User: The target is a DUF2442 domain-containing protein from Saprospiraceae.

Target sequence: MELIWLIKVEYVEDYKLKLFFNDNTIGIVDLRASFHGPIFEPLKEIEYFRKFKLNSWTVEWPNGADFSPEFLHSLAVQNKVELVNK

Starting nanobody: QVQLQESGGGLVQAGGSLRLSCAASGSDLTIKGMGWYRQAPGKQRELVAHSFIGRPDKYADSVKGRFTISRDNAKNTVYLQMNSLKPEDTAVYYCNAIAIDRGGTWYNYWGQGTQVTVSS

Structure prediction before any mutation:
């Protein structure tokens, strides 16, 4: 199994990011439904959400919140399939 | 597109020292962070040290006190001074660079890696 990580992240709108992975997967993910637990509560405020940065593997926020590259990849694959079937 | 060129790897006896260098070139992007990861056979790639502008340098616990990261921001170059090397430091060492463009898009680049082998 190949290691998965983000190579590029663009802000789209609202809580949506366009994610580019090292395996050439590209997808737009909506993270609104994924804010589970106290560390993610600040992300519900859009101005805080927009403070994301890319680290060596994935996207993170100033308070240390992040998502695993694998989780983000699973979301991106779902949206990639839906875009193809439009 | 950023290109990363590692140098300074090689074979060294336990207790010895090496200095790794990694230069970033070929881009109008702003380099915000640079650092080093390593991967030994059969293991996951792990943090060694990382320097991000505006934040304290980060080190893996296993290298604290022995390894020192430094940057020359004018040359977009990161260095890793590795002292008191041990056989368990044997790995491929990868340079990493984190950059941003004028539109706020983030990019993550990895080098090809340089082998460090520490003999007992």
């Amino acid at each position: 199994m190949e290691l998965i990580w983000l190579i590029k992240v663009e802000y789209v709108e609202d809580y949506k990011l366009k994610l580019f992975f090292n395996d050439n997967t590209i997808g737009i993910v909506d993270l609104r439904a994924s804010f589970h637990g106290p560390i993610f509560e600040p992300l519900k405020e859009i101005e805080y959400f927009r403070k994301f940065k890319l680290n060596s593997w994935t996207v993170e926020w100033p308070n240390g919140a992040d998502f695993s590259p694998e989780f983000l990849h699973s979301l991106a694959v779902q949206n990639k399939v839906e875009l193809v079937n439009k | 597109q950023v290109q990363l060129q590692e140098s300074g790897g090689g074979l060294v006896q336990a207790g010895g020292s090496l200095r790794l260098s990694c230069a970033a070139s070929g881009s109008d992007l702003t380099i915000k962070g640079m650092g080093w990861y390593r991967q030994a056979p059969g293991k996951q790639r792990e943090l060694v040290a990382h320097s991000f502008i505006g934040r304290p340098d980060k080190y893996a616990d296993s290298v604290k006190g022995r390894f020192t990261i430094s940057r020359d921001n004018a040359k977009n170059t990161v260095y890793l001074q590795m002292n008191s090397l041990k056989p368990e430091d044997t790995a491929v060492y990868y340079c990493n660079a984190i950059a941003i463009d004028r539109g706020g898009t983030w990019y993550n680049y990895w080098g090809q890696g340089t082998q460090v082998t520490v003999s007992s």

Model: All structures and outcomes discussed here are computed predictions, unverified by measurement.

User: The first candidate has serine in place of the binder's Thr105, numbering each chain sequentially. This CDR3 threonine rests against target Lys8 and Glu10. Does the edit disrupt association?

Model: Yes, association is predicted to weaken, so the starting design remains the baseline. Serine only grazes target Lys8, Val9 and Glu10. Binder Tyr107 gains a hydrogen bond to Lys8, but that apparently cannot replace the packing supplied by threonine's methyl group.

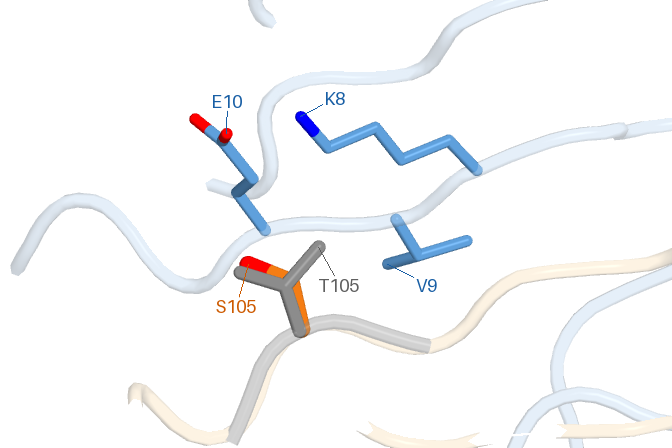
Serine (orange) in place of Thr105 (gray), with target Lys8, Val9 and Glu10 in blue. Only one of the repeated predictions is pictured each time, with dashes for its possible hydrogen bonds; the description keeps to bonds found in a majority of the models.

User: Tyr107 in CDR3 lies against target Lys8. So if I introduce glutamate there, does binding go down?

Model: Yes, predicted binding drops sharply, and no reliable bound arrangement emerges. An opposite charge might seem to suit lysine, but the ring probably offers a broad packing surface that glutamate lacks.

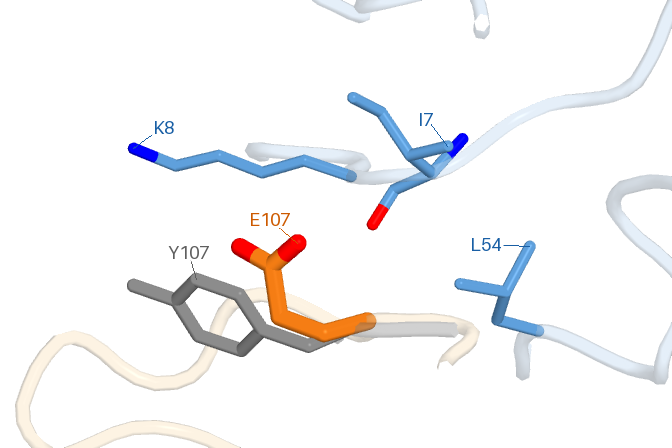
Glutamate in place of Tyr107, overlaid on the baseline pose near target Ile7, Lys8 and Leu54.

User: I'm thinking about glycine in place of Ala99, a CDR3 residue with no lasting target contact. Worth it?

Model: Not for binding; little change is expected, and alanine stays. Glycine makes no lasting contact either, so the methyl group seems dispensable.

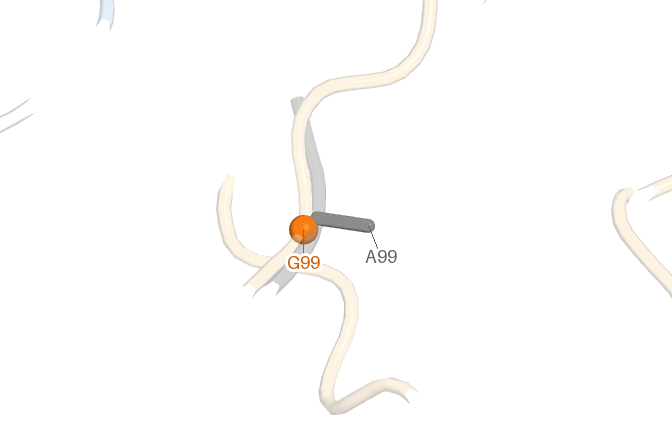
Glycine in place of binder Ala99.

User: Asn108 in CDR3 hydrogen-bonds to the backbone of target Leu6 and Ser56, pairs backbones with Ile7, and touches Ile7, Leu54 and Ser56. Does valine in its place disrupt association?

Model: Yes, severe disruption is predicted, with no dependable pose. Valine's branched, nonpolar side chain cannot hydrogen-bond, which likely leaves the target's backbone groups without a partner.

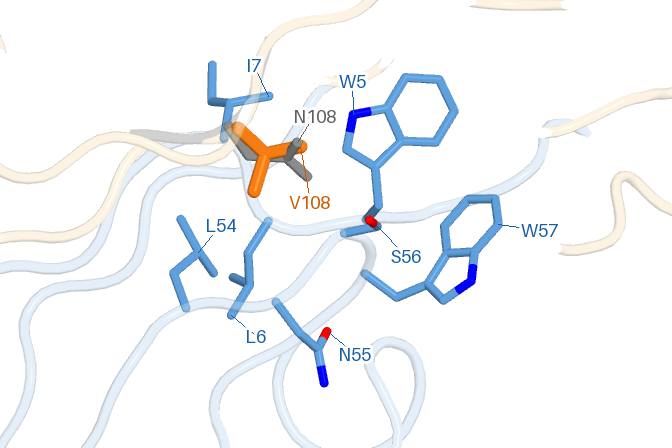
Valine in place of Asn108, overlaid on the baseline pose near target Leu6, Ile7, Leu54 and Ser56.

User: If I put isoleucine in place of that same Asn108, plus tyrosine in place of Thr105 beside target Lys8 and Glu10, does binding go down?

Model: Yes, it is expected to fall steeply, and the binder's placement becomes uncertain. Losing the amide could be enough, as valine suggests, so the tyrosine cannot be judged separately.

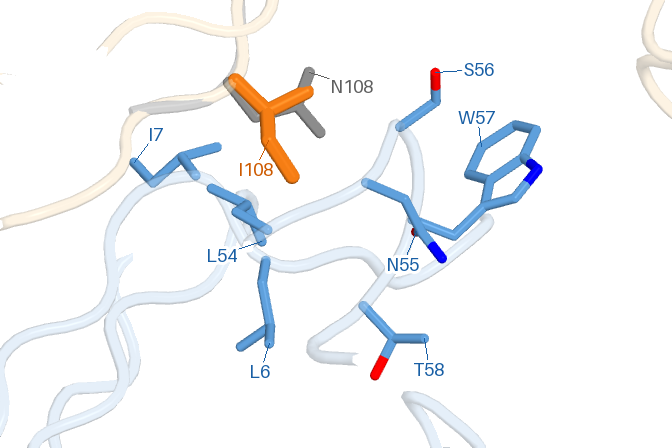
Isoleucine in place of Asn108, overlaid on the baseline pose near target Leu6, Ile7 and Ser56.

User: What about leucine in place of the binder's Ala99, which has no stable contact with the target? Worth it?

Model: Not for binding, which is predicted to stay about level. The larger side chain finds no steady partner either, suggesting that this position contributes little to the interface. The baseline is unchanged.

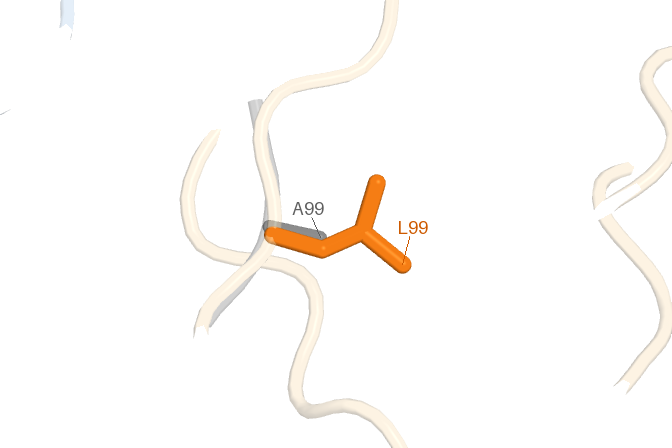
Leucine in place of binder Ala99.

User: In CDR3, Asn96 hydrogen-bonds to target Ser56, and Tyr107 leans on target Lys8. Does arginine in place of Asn96, with lysine in place of Tyr107, disrupt association?

Model: Yes, modelled association is far poorer, and no trustworthy complex forms. Arginine may crowd Ser56 and lysine may repel Lys8, but this candidate cannot separate the two effects.

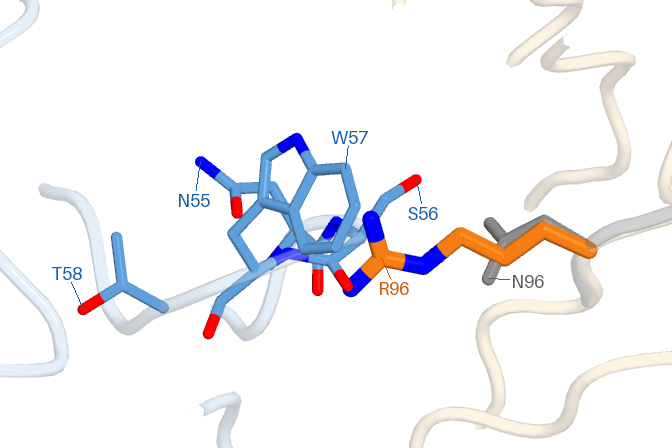
Arginine in place of Asn96, overlaid on the baseline pose near target Asn55, Ser56 and Trp57.

User: Leu29 in CDR1 has no regular target contact, while Phe52 in CDR2 sits against target Lys53. If I introduce valine in place of Leu29 and tyrosine in place of Phe52, does binding go down?

Model: No, predicted binding goes up, and both edits enter the baseline. Tyr52 trades the Lys53 packing for a hydrogen bond to the backbone of target Leu54, while Val29 makes no regular contact. The added hydroxyl is a plausible cause, though the pair alone cannot establish that.

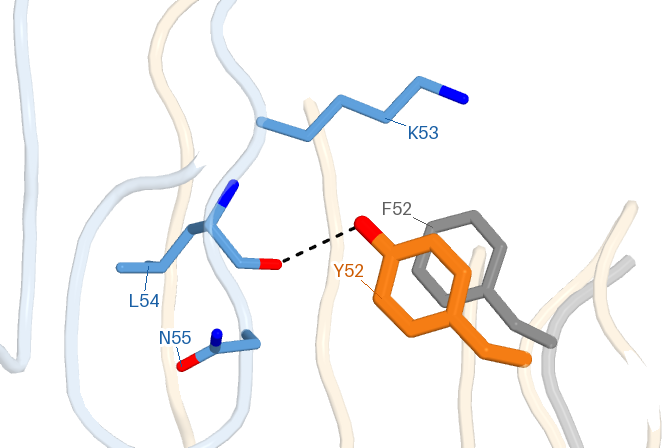
Tyrosine in place of binder Phe52, with target Lys53, Leu54 and Asn55.

User: I'm considering leucine in place of Asn96 and glutamate in place of Tyr107, the binder residues that meet target Ser56 and Lys8 respectively. Worth it?

Model: Probably not; binding is predicted to fall far below the new baseline, with no clear docking position. Leucine cannot make asparagine's side-chain hydrogen bonds, but the glutamate is already damaging alone, so leucine's share is unknown.

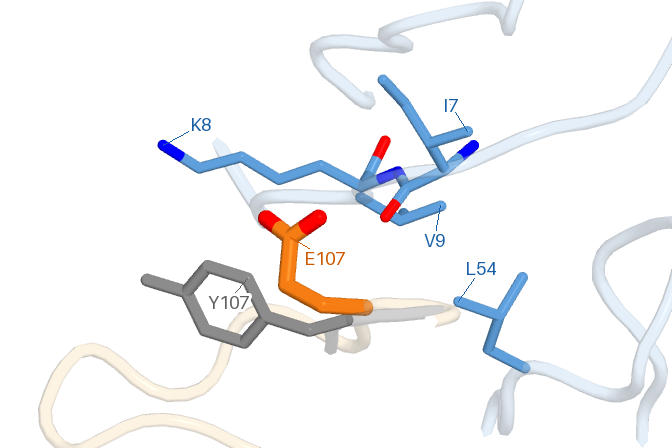
Glutamate in place of Tyr107, overlaid on the baseline pose near target Ile7, Lys8 and Val9.

User: Binder Tyr52 bonds to the backbone of target Leu54, and Tyr107 contacts target Lys8. Does histidine in place of Tyr52, with glutamate in place of Tyr107, disrupt association?

Model: Yes, a large loss is predicted, and the pose is too uncertain to read contacts from. The glutamate could again account for it, so this says little about histidine.

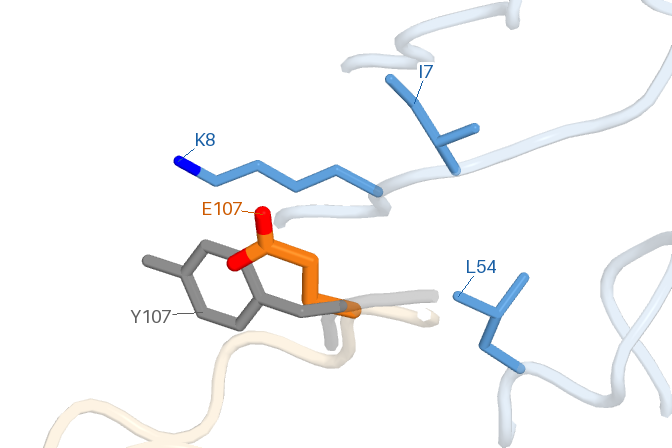
Glutamate in place of Tyr107, with target Ile7, Lys8 and Leu54.

User: Trp106 in CDR3 pairs its backbone with target Val9 and nestles against target Phe52, Lys53 and Leu54. So if I introduce isoleucine there, does binding go down?

Model: Yes, computed binding drops heavily, leaving no convincing pose. Isoleucine is hydrophobic too, but probably cannot cover the surface that the broad, flat indole does.

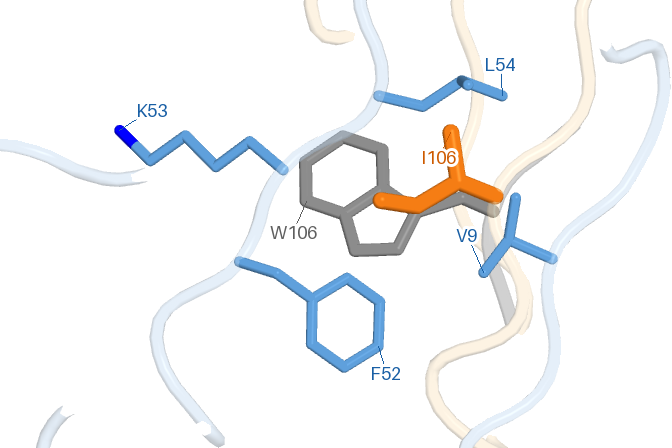
Isoleucine in place of Trp106, overlaid on the baseline pose near target Val9, Phe52, Lys53 and Leu54.

User: How about phenylalanine in place of Trp106, against that same target patch? Worth it?

Model: Probably not; a large fall in binding is predicted. Phenylalanine keeps the backbone bond and the same packing partners, so those contacts do not explain it. Binder Arg55 comes near the like-charged target Lys53, but it does so in the starting design too. The full size of the indole may be what matters.

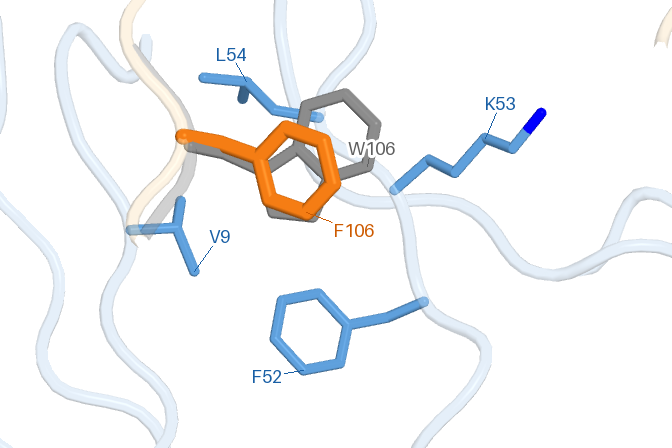
Phenylalanine in place of Trp106, with target Val9, Phe52, Lys53 and Leu54.

User: Lys32 in CDR1 has no persistent contact with the target. Does glutamine in its place disrupt association?

Model: No, association is predicted to improve, and Gln32 joins the baseline. It has no persistent target contact either, so the contacts offer no explanation. Removing a positive charge might act indirectly.

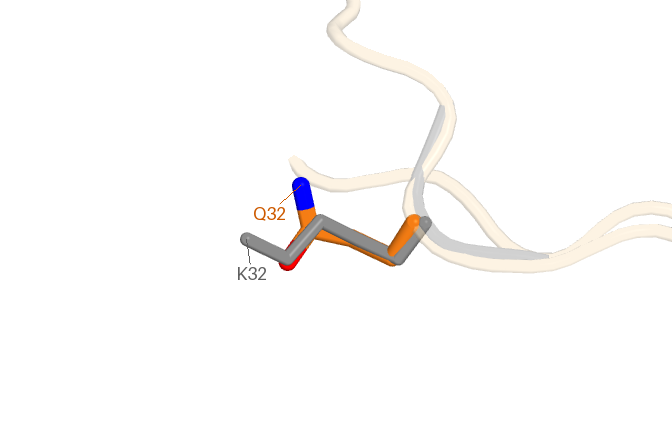
Glutamine in place of binder Lys32.

User: Binder Val29 has no regular target partner, while Tyr52 bonds to the backbone of target Leu54. If I introduce leucine in place of Val29 and isoleucine in place of Tyr52, does binding go down?

Model: Yes, it is expected to drop, so neither edit is kept. Neither new residue holds a target contact. Binder His50 also loses its hydrogen bond to target Ser56, and binder Ile98 its packing against Leu54. Removing tyrosine may loosen this region, although the edits are not separated here.

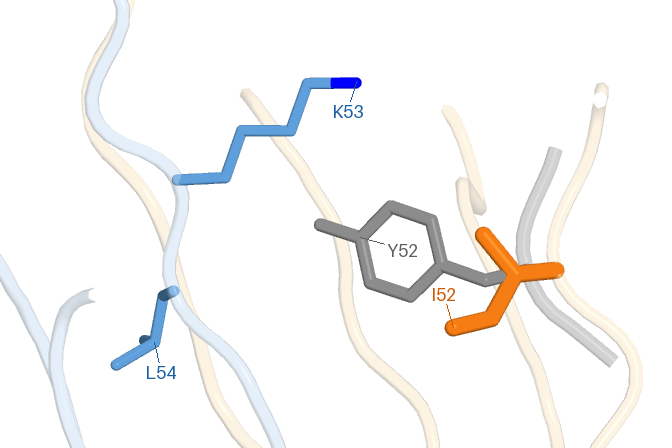
Isoleucine in place of Tyr52, with target Lys53 and Leu54.

User: I'm thinking about glutamine in place of Tyr107, the binder's ring against target Lys8. Worth it?

Model: Probably not; predicted binding is much weaker, with no well-defined complex. Since a neutral replacement also fares badly, the trouble at this position is more likely the missing tyrosine than an added charge.

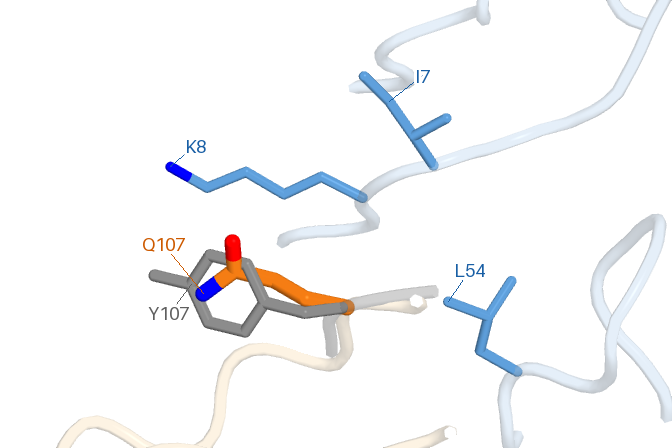
Glutamine in place of Tyr107, with target Ile7, Lys8 and Leu54.

User: Does phenylalanine in place of binder Tyr52, which hydrogen-bonds to the backbone of target Leu54, disrupt association?

Model: Yes, modelled association weakens, and tyrosine stays. Phenylalanine returns to target Lys53 and makes no bond to Leu54. This edit isolates the hydroxyl, supporting the idea that it contributes to the earlier paired gain.

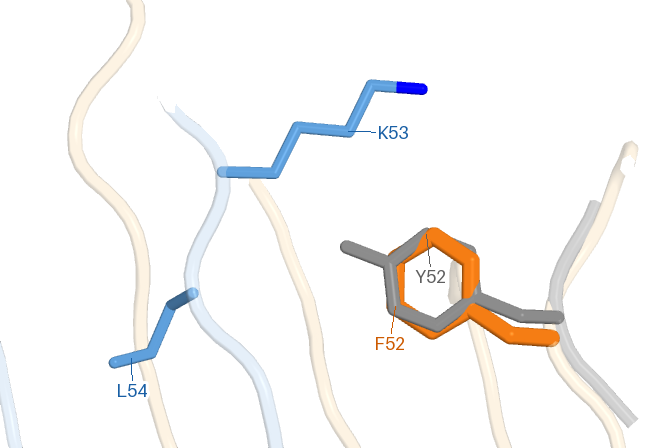
Phenylalanine in place of Tyr52, with target Lys53 and Leu54.

User: In CDR3, Ile98 touches target Leu54 and Asn55, and Asn108 bonds to the target backbone at Leu6, Ile7 and Ser56. If I introduce glutamine in place of both, does binding go down?

Model: Yes, predicted binding drops, so the baseline stands. Gln108 keeps those hydrogen bonds but loses packing against Ile7. Gln98 keeps Asn55, loses Leu54 and bonds to Ser56. Binder Trp106 gains a hydrogen bond to the backbone of target Phe52, while binder His50 loses its own to Ser56. Keeping an amide at 108 may preserve the pose, with the new bonds failing to repay the lost contacts, but neither edit can be blamed alone.

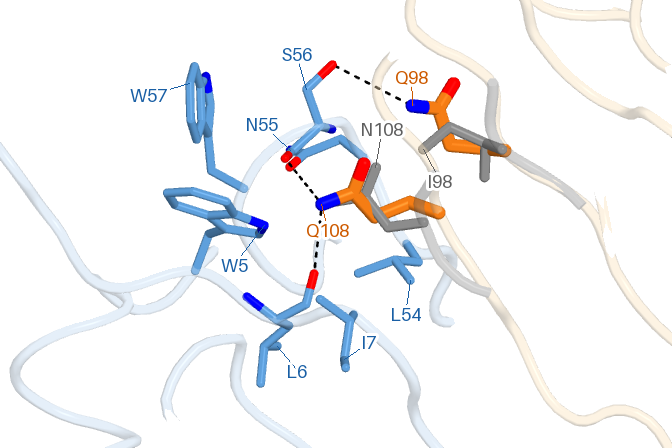
Glutamine in place of both Ile98 and Asn108, with target Leu6, Ile7, Leu54, Asn55 and Ser56.

User: Which design comes out best overall?

Model: The one with valine in place of Leu29, glutamine in place of Lys32 and tyrosine in place of Phe52. It is predicted to bind far better than the starting nanobody, and its interface is modelled with confidence.

Final sequence: QVQLQESGGGLVQAGGSLRLSCAASGSDVTIQGMGWYRQAPGKQRELVAHSYIGRPDKYADSVKGRFTISRDNAKNTVYLQMNSLKPEDTAVYYCNAIAIDRGGTWYNYWGQGTQVTVSS

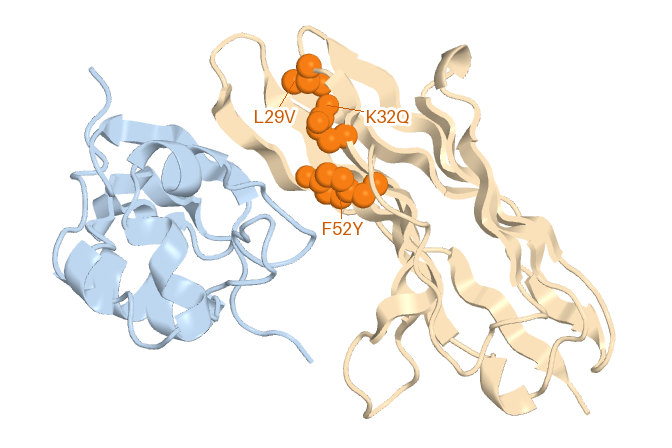
The final complex, with the target pale blue, the binder pale orange, and binder Val29, Gln32 and Tyr52 as orange spheres.

User: So what does this target want from a binder?

Model: The predictions favor a CDR3 that pairs its backbone with the target strand at Ile7 and Val9. Along it, they prefer threonine at 105 against target Lys8 and Glu10, tryptophan at 106 across target Phe52 to Leu54, tyrosine at 107 against Lys8, and asparagine's short amide at 108 near the backbone of target Leu6 and Ser56.

The target loop from Leu54 to Trp57 is the other anchor. Binder Tyr37, His50 and Asn96 hydrogen-bond to its Ser56, while binder Ile98 and Trp110 supply nonpolar packing, though none of these is edited alone. At binder position 52, tyrosine is favored, apparently because its hydroxyl reaches the Leu54 backbone. Away from the contacts, glutamine is preferred to lysine at 32, valine's role at 29 is unresolved, and glycine or leucine at 99 changes little.

The predictions argue against shrinking Trp106, even to another aromatic, exchanging Tyr107 for a flexible polar or charged side chain, putting branched hydrophobic residues at 108, or removing the methyl of Thr105 or the hydroxyl of Tyr52.